Side-chain replacements in a nanobody designed against an acyltransferase

The target was UDP-3-O-(3-hydroxymyristoyl)glucosamine N-acyltransferase.

Target sequence: MLIEHLGASPSVHPTAWVAPNAVLCGRVAVGAGARIQYGAQIIAEGGSIDIGEHCIVMENAVLRSTARHALRIGAHVLVGPNAHVVGCTVEDEVFIATGAGVFHGAHLGKGSEVRIHAVVHLKTVLPPGSTVPIGWVAVGNPAAILPPEDHETIWAIQKPLDFPLAVYGLAREEADMVKITRGLSQALAAHAQDRVLPEDPQARPPERPQGRAAPSPPPVGINETWGGPAFPCKGAGA

Starting nanobody, numbered sequentially rather than by an antibody scheme: DVQLVESGGGLVQPGGSLRLSCAASESIFFFDILAWYRQGPGEQRELVAVIINGEWTNYADSVKGRFTISRDNAKNMVYLLMSNLRPEDTAVYYCNRYASDPWGQGTQVTVSS

This is the structural model for those sequences.
């Protein structure tokens, strides 16, 4: 299901496949040969989400961007079932396993692996080829890969990153759940004006082509000056 | 709640520039989604530009590259800088929270060749 949000619409390459009950909302670009599986939720709360060619987004995975944190996913990335990937950069050939979490401002170097239920915290930088073991936590730059019970070390690295400031724009001492929920509720009310778009016949799995699919589209909706998009499939027609 | 008052409209020649202002009656919250709309003679009101927290913007295709939305939270202001204006940009321009009621009176922009 393709949804226009804030005047921005998803752009799906003709060779990609999007399951009937997957949700693509806002400025979302899906590259050539990508497979978006049943129940996947790909929601740009502002910002943009770019999914490179030949990516697989499994059942019930949640991909999100915010105005502050765009989500960029390179080529040949596998996002496992129930994974949560928010506002980060995922280089080519990364594996994000079942139920793994990757948070705002993180950077996953090419060929990295985030195993089952592992966590990559805010602003963490994984070098290429890194492995975060099952249930482990990666924090910091350079990343420290720590067992989840090492609460004191994890907190000592996380505290200076100031999660409330990075994510909500509130100083830690001023952040409280009443302020956060009131502000977020008001922003999320904008979804009441979302438009469900006509079914895209190009979201079906492609036949096995004899030629190569077009290159992945450039990021859509970033407010930067660069050459025109490789694909003309913008959230059109406002 | 917050009242938003538009100003800065006027008569301008094609190719000219104009800056619209929108004053909020109270502090603009960080998560507020703010927008400029316009309504031409006999037309429906259309979204022109949207801004979230000063960090993300989106524009109607008809104004991309010519119009710039910005906000100044310290001054409780939202702006629309319009450049390379065309006769088809003639409209009443409205500033509002995205998809909220009620609407202000707007500010008239007339591009006359």
């Amino acid at each position: 299901m393709l949804i226009e949000h804030l005047g921005a619409s998803p752009s799906v390459h003709p060779t990609a496949w999007v399951a009937p009950n997957a949700v693509l909302c806002g400025r979302v670009a899906v590259g050539a040969g990508a497979r978006i599986q049943y129940g996947a939720q790909i929601i740009a709360e502002g910002g943009s989400i770019d999914i490179g060619e030949h990516c697989i987004v499994m059942e019930n995975a949640v991909l999100r961007s915010t105005a502050r944190h765009a989500l960029r996913i390179g080529a040949h990335v596998l996002v496992g079932p129930n994974a949560h990937v928010v506002g980060c950069t995922v280089e080519d050939e990364v594996f994000i396993a079942t139920g793994a979490g990757v948070f705002h401002g993180a950077h996953l170097g090419k060929g990295s692996e985030v195993r089952i239920h592992a966590v990559v915290h805010l602003k963490t930088v994984l070098p290429p080829g890194s492995t975060v073991p099952i249930g482990w936590v990666a924090v910091g730059n350079p990343a420290a890969i720590l067992p989840p019970e090492d609460h004191e070390t994890i907190w000592a690295i996380q505290k200076p990153l100031d999660f409330p400031l990075a994510v909500y724009g509130l100083a830690r001492e001023e952040a409280d759940m009443v302020k956060i929920t009131r502000g977020l509720s008001q922003a999320l009310a904008a979804h009441a004006q979302d438009r469900v778009l006509p079914e895209d016949p190009q979201a079906r799995p492609p036949e096995r082509p004899q030629g190569r699919a077009a290159p992945s589209p450039p990021p859509v909706g970033i407010n930067e000056t660069w050459g025109g998009p490789a694909f003309p499939c913008k959230g059109a027609g406002a | 709640d917050v009242q938003l008052v538009e100003s800065g409209g006027g008569l301008v020649q094609p190719g000219g520039s104009l800056r619209l202002s929108c004053a909020a009656s109270e502090s603009i919250f960080f998560f507020d989604i703010l927008a400029w709309y316009r309504q031409g003679p006999g037309e429906q009101r259309e979204l022109v530009a949207v801004i979230i927290n000063g960090e993300w913007t989106n524009y109607a295709d008809s104004v991309k590259g010519r119009f710039t939305i910005s906000r100044d939270n310290a001054k409780n202001m939202v702006y629309l800088l319009m450049s390379n204006l065309r006769p088809e940009d003639t409209a009443v321009y409205y500033c509002n929270r995205y998809a909220s009621d009620p609407w202000g009176q707007g500010t008239q922009v007339t591009v006359s060749s």

All structures and binding outcomes here were predicted by a computer model, and none was measured.

1. The first design changed the binder from F to K at position 31 in CDR1 and from R to S at position 97 in CDR3. The modelled interaction became far weaker, so the starting nanobody remained the parent sequence. F31 had rested against the target's helical residues Y168 and G183, while R97 had only grazed target Q186. The model could not place the variant reliably, leaving no new contacts to examine. A charged lysine might have suited the aromatic ring's site poorly, but this design could not separate the two replacements.

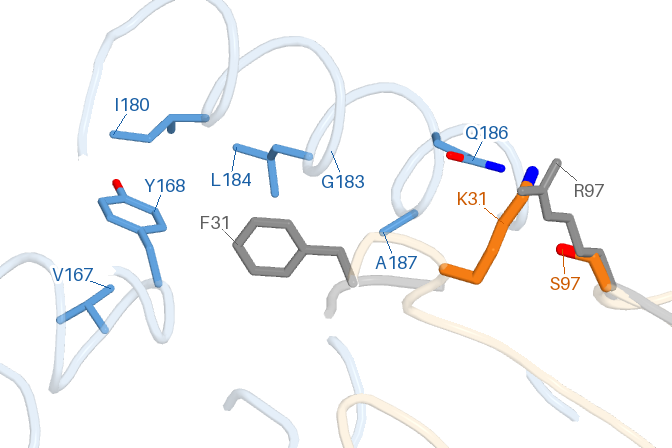
F to K at position 31 and R to S at position 97, laid onto the parent's pose, with old side chains gray, new ones orange, and target residues including Y168, G183 and Q186 blue. These views use one predicted model apiece and draw its polar contacts as dashes; the discussion ignores those that don't recur across predictions.

2. Replacing N with D at position 53 in CDR2 and Y with W at position 98 in CDR3 left predicted affinity about the same, and neither replacement was kept. Where N53 had scarcely reached target A67, D53 lay against target R68 and formed a salt bridge with it. W98 retained the tyrosine's contacts with target L6, A190 and Q193 and added a hydrogen bond to the A190 backbone. However, binder E55 lost its own salt bridge to R68, and binder F29 lost contact with target G183. Gains and losses may have cancelled, with one carboxylate simply taking over the arginine from another.

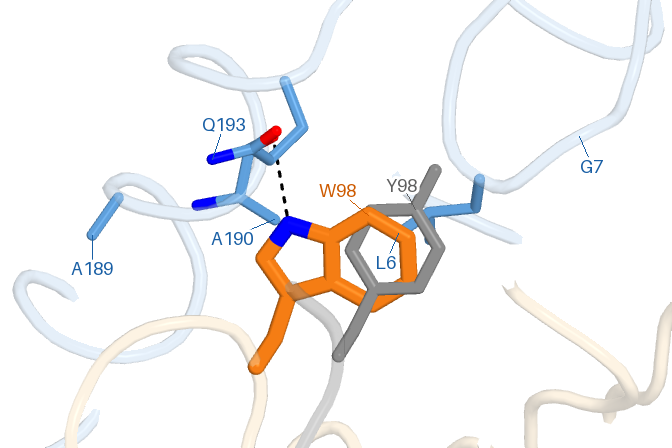
Y to W at position 98, shown with target L6, A190 and Q193.

3. With R to Y at position 97, the nanobody was far less likely to bind, by the model, and the parent sequence stood. The arginine had made only glancing contact with target Q186, yet the tyrosine variant had no dependable bound arrangement. So small a contact did not explain the loss. Arginine's charge or flexible shape may have helped to organize the binder's own loops.

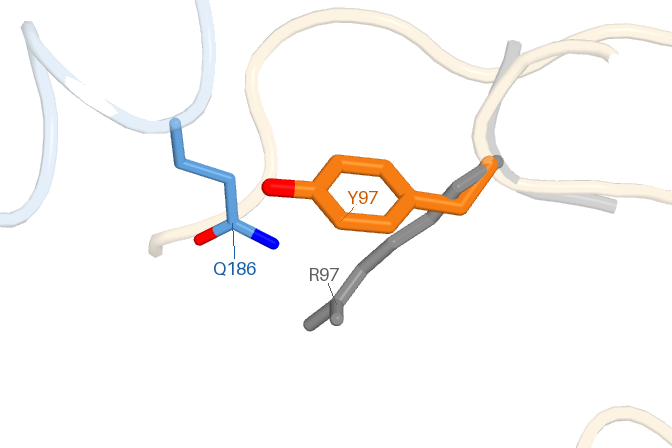
R to Y at position 97, superimposed on the parent's pose beside target Q186.

4. The replacement of Y with F at position 59 in CDR2 made no appreciable difference to the modelled interaction and was not carried forward. Neither ring touched the target consistently. Phenylalanine is tyrosine without the hydroxyl, so that group appeared dispensable here.

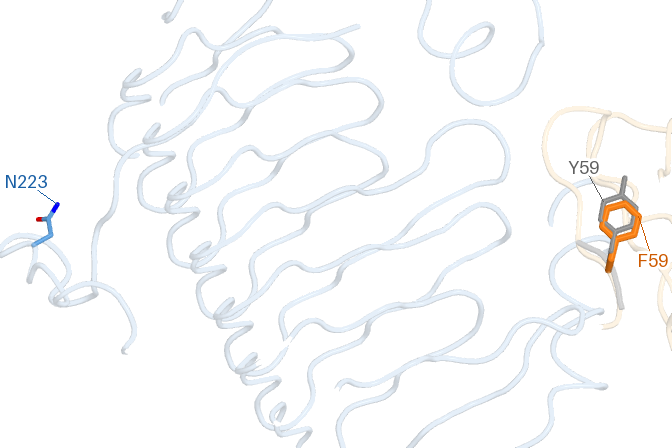
Y to F at position 59, with target N223.

5. On its own, R to S at position 97 was predicted to destabilize the complex greatly, and it was discarded. The parent's light touch on target Q186 gave way to a complex that the model could not settle. This replacement was therefore enough to cause a loss like that of design 1, leaving the effect of lysine at binder position 31 unknown. Neither a small polar residue nor a large aromatic one had substituted for R97, which suggested a need for something particular to arginine.

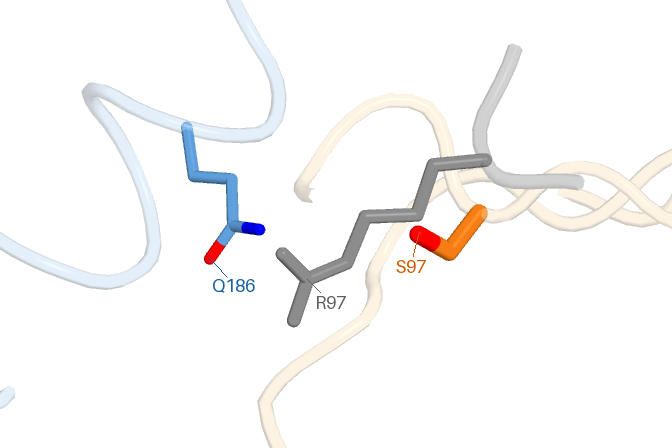
R to S at position 97, overlaid on the parent's pose with target Q186.

6. Changing Y to W at position 59 was expected to reduce affinity, so the tyrosine stayed. The position had no persistent target contact before or after, and the contacts thus offered no explanation. Since phenylalanine had been tolerated, the larger indole may have crowded nearby parts of the binder, perhaps disturbing its neighbour N58.

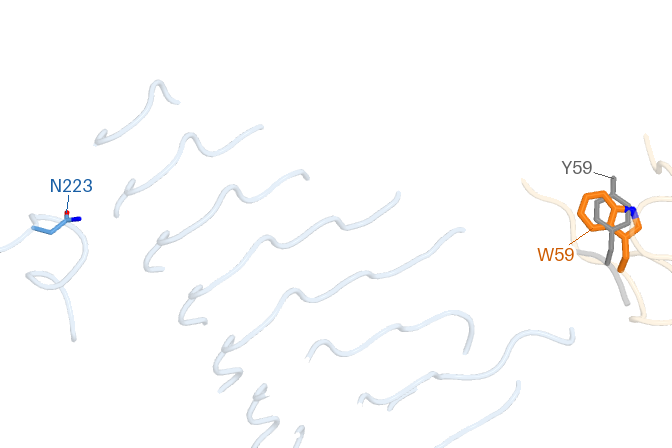
Y to W at position 59, with target N223.

7. The next design carried N to R at position 58 in CDR2. Its modelled interaction was much weaker, and the parent sequence was retained. N58 had formed hydrogen bonds with target R27 and with the backbone of the target loop at L6 and G7. With arginine, no trustworthy placement emerged. A short amide can both donate and accept hydrogen bonds at close range, whereas arginine was probably too long and would have brought positive charge toward R27.

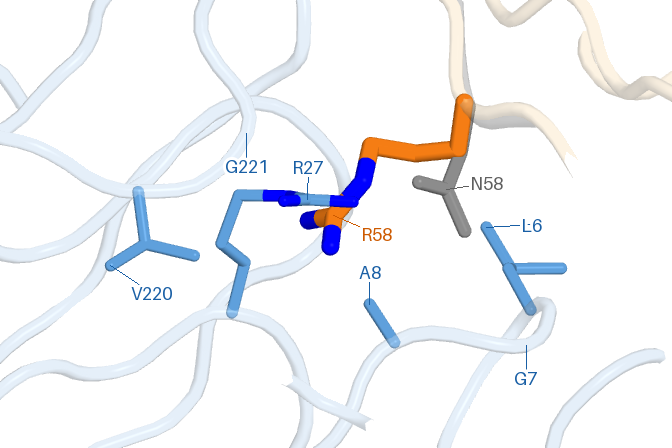
N to R at position 58, laid onto the parent's pose near target L6, G7, A8 and R27.

8. Together, E to D at position 55 in CDR2 and A to G at position 99 in CDR3 were predicted to stabilize the complex, and this design became the parent sequence. D55 preserved the glutamate's packing and salt bridge with target R68 and also met target A67. A99 had sat against target Q193, which G99 only brushed. The shorter acid may have fitted the target loop more closely, or glycine may have let CDR3 relax. Neither replacement was tested alone, so the credit belonged to the pair.

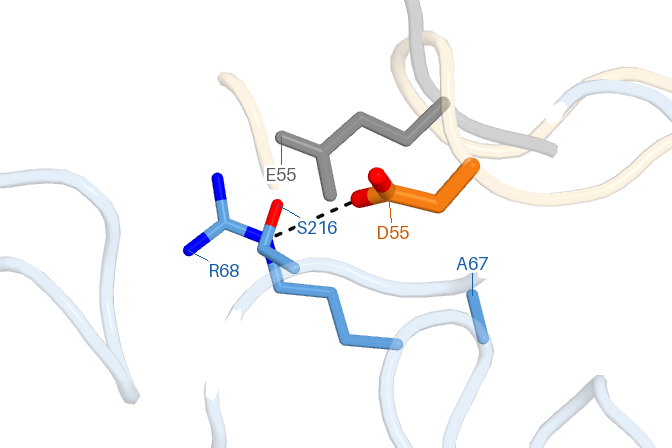
E to D at position 55, shown with target A67 and R68.

9. Two CDR1 replacements, F to Y at position 30 and I to L at position 33, made binding far less likely in the model than for the new parent sequence. Both were dropped. F30 had lain against target R68, Y168 and G169, and I33 against target L6 and A187, but the variant could not be positioned with any certainty. An added hydroxyl or a shifted branch point can each upset close packing, and this design alone did not show which mattered.

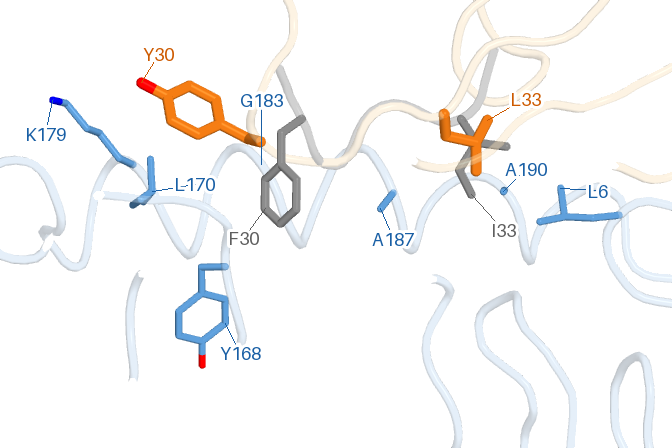
F to Y at position 30 and I to L at position 33, among target residues including L6, Y168 and A187.

10. Predicted affinity was essentially unchanged by G to D at position 54 in CDR2, and the parent sequence kept its glycine. Neither residue held a lasting contact with the target. The position seemed to have room for a side chain, but the added charge found no steady partner.

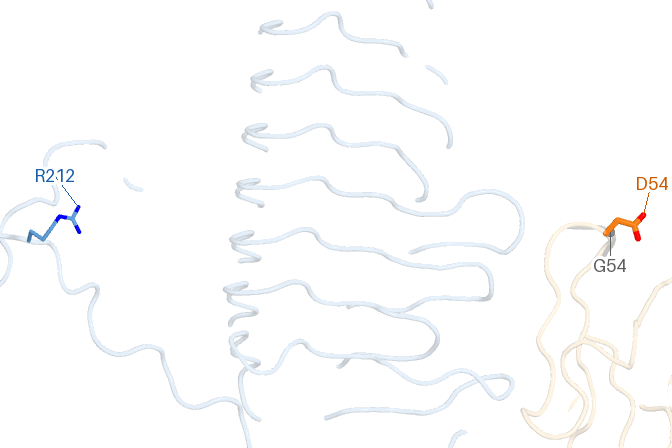
G to D at position 54, with target R212.

11. Tested alone, F to Y at position 30 left the modelled interaction about as strong as before and was not adopted. Y30 kept the ring's contacts with target R68, Y168 and G169 and added a hydrogen bond to R68. That bond may only have repaid the cost of taking the hydroxyl out of water. The result also pointed to leucine at binder position 33, alone or combined with Y30, as the source of the loss in design 9.

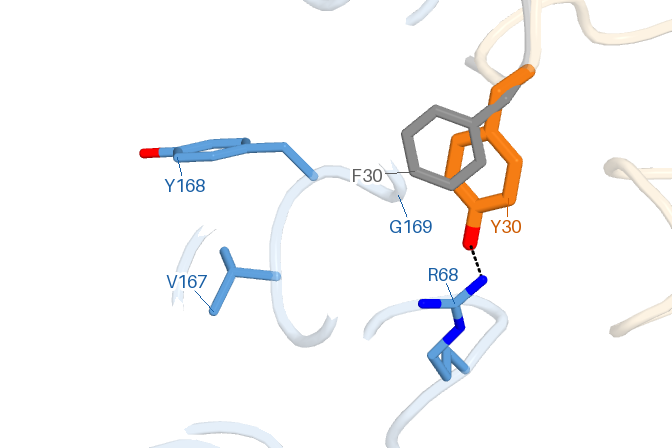
F to Y at position 30, beside target R68, V167, Y168 and G169.

12. The replacement of N with R at position 58 was repeated, now alongside D55 and G99. It was again expected to reduce affinity sharply and was rejected. In this parent sequence, N58 hydrogen-bonded to target R27 and the backbone of target L6, while the arginine variant once more lacked a reliable binding mode. The same result in two backgrounds supported a local mismatch of size or charge.

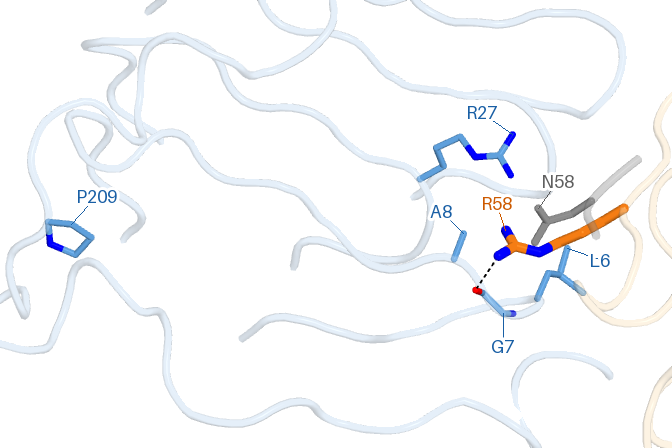
N to R at position 58, shown with target L6, G7, A8 and R27.

13. With F to S at position 29 in CDR1, the modelled interaction grew stronger, and this design became the parent sequence. F29 had touched target G183 in the starting complex, but it had no stable target contact in the immediate parent, and S29 had none either. Direct contacts therefore did not account for the gain. Exchanging an unengaged hydrophobic ring for a small polar group may have helped the loop present the binder's F30 and F31.

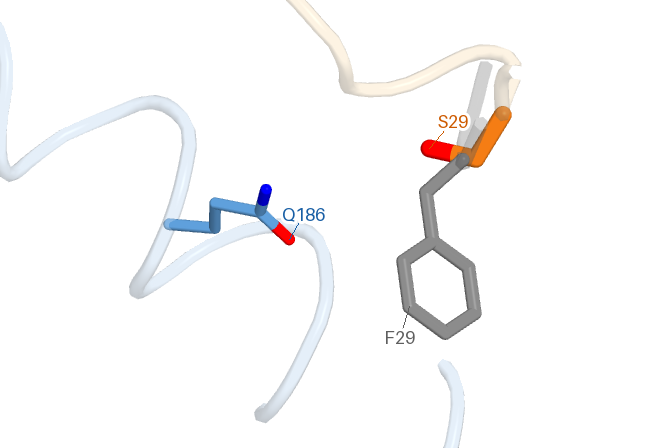
F to S at position 29, with target Q186.

14. Combining F to L at position 30 with N to M at position 58 was predicted to destabilize the complex severely, so the parent sequence was left as it was. F30 had covered target R68, V167, Y168 and G169, whereas L30 merely skimmed target G169 and L170. M58 leaned on target G7 but lost the asparagine's hydrogen bonds to the L6 and G7 backbone. A new contact between binder F31 and target L170 did not compensate. Losing either the broad ring or the amide could have been costly, and their shares could not be separated.

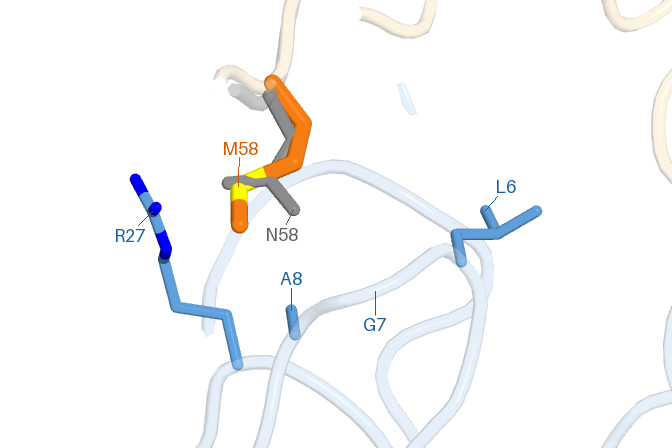
N to M at position 58, near target L6, G7, A8 and R27.

The best design overall was design 13, which carried F to S at position 29, E to D at position 55 and A to G at position 99. By the model, it was far more likely to bind than the starting nanobody, although confidence in its interface was moderate.

Final sequence: DVQLVESGGGLVQPGGSLRLSCAASESISFFDILAWYRQGPGEQRELVAVIINGDWTNYADSVKGRFTISRDNAKNMVYLLMSNLRPEDTAVYYCNRYGSDPWGQGTQVTVSS

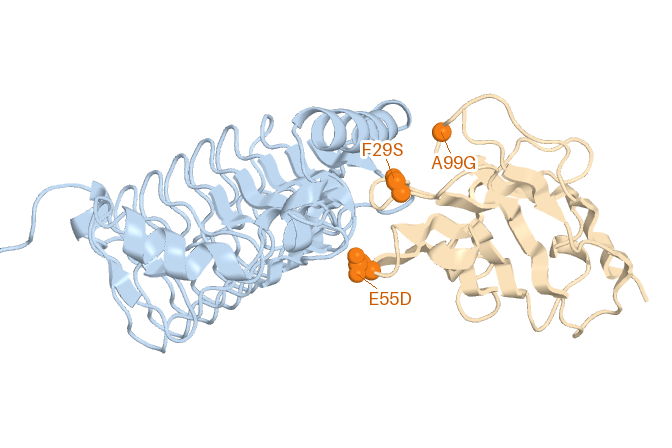
The whole final complex, with the target pale blue, the binder pale orange, and side chains that differ from the start as orange spheres.

Against this target, the predictions favored aromatic and other hydrophobic side chains spread across all three CDRs. Binder F30 covered target R68 and V167 to G169, and tyrosine served about equally well there. Binder F31 met target Y168, G183 and L184, while binder I33 fitted against target L6 and A187. Binder W56 spanned target L6, G46, G47 and A67 and hydrogen-bonded to the G47 backbone, though it was never varied. Binder Y98 lay against target L6, A190 and Q193, and tryptophan appeared tolerable there in a paired replacement.

Among polar residues, the predictions favored an acid at binder position 55 facing target R68, asparagine at 58 for the backbone of target L6 and G7, and arginine at 97, which in the final design rested against target Q186. They also favored serine over phenylalanine at 29, and glycine at 99 when paired with aspartate at 55. They argued against serine or tyrosine at 97, arginine at 58 and tryptophan at 59. Leucine at 30 or 33, lysine at 31 and methionine at 58 also warranted caution, although each was seen only in a paired replacement.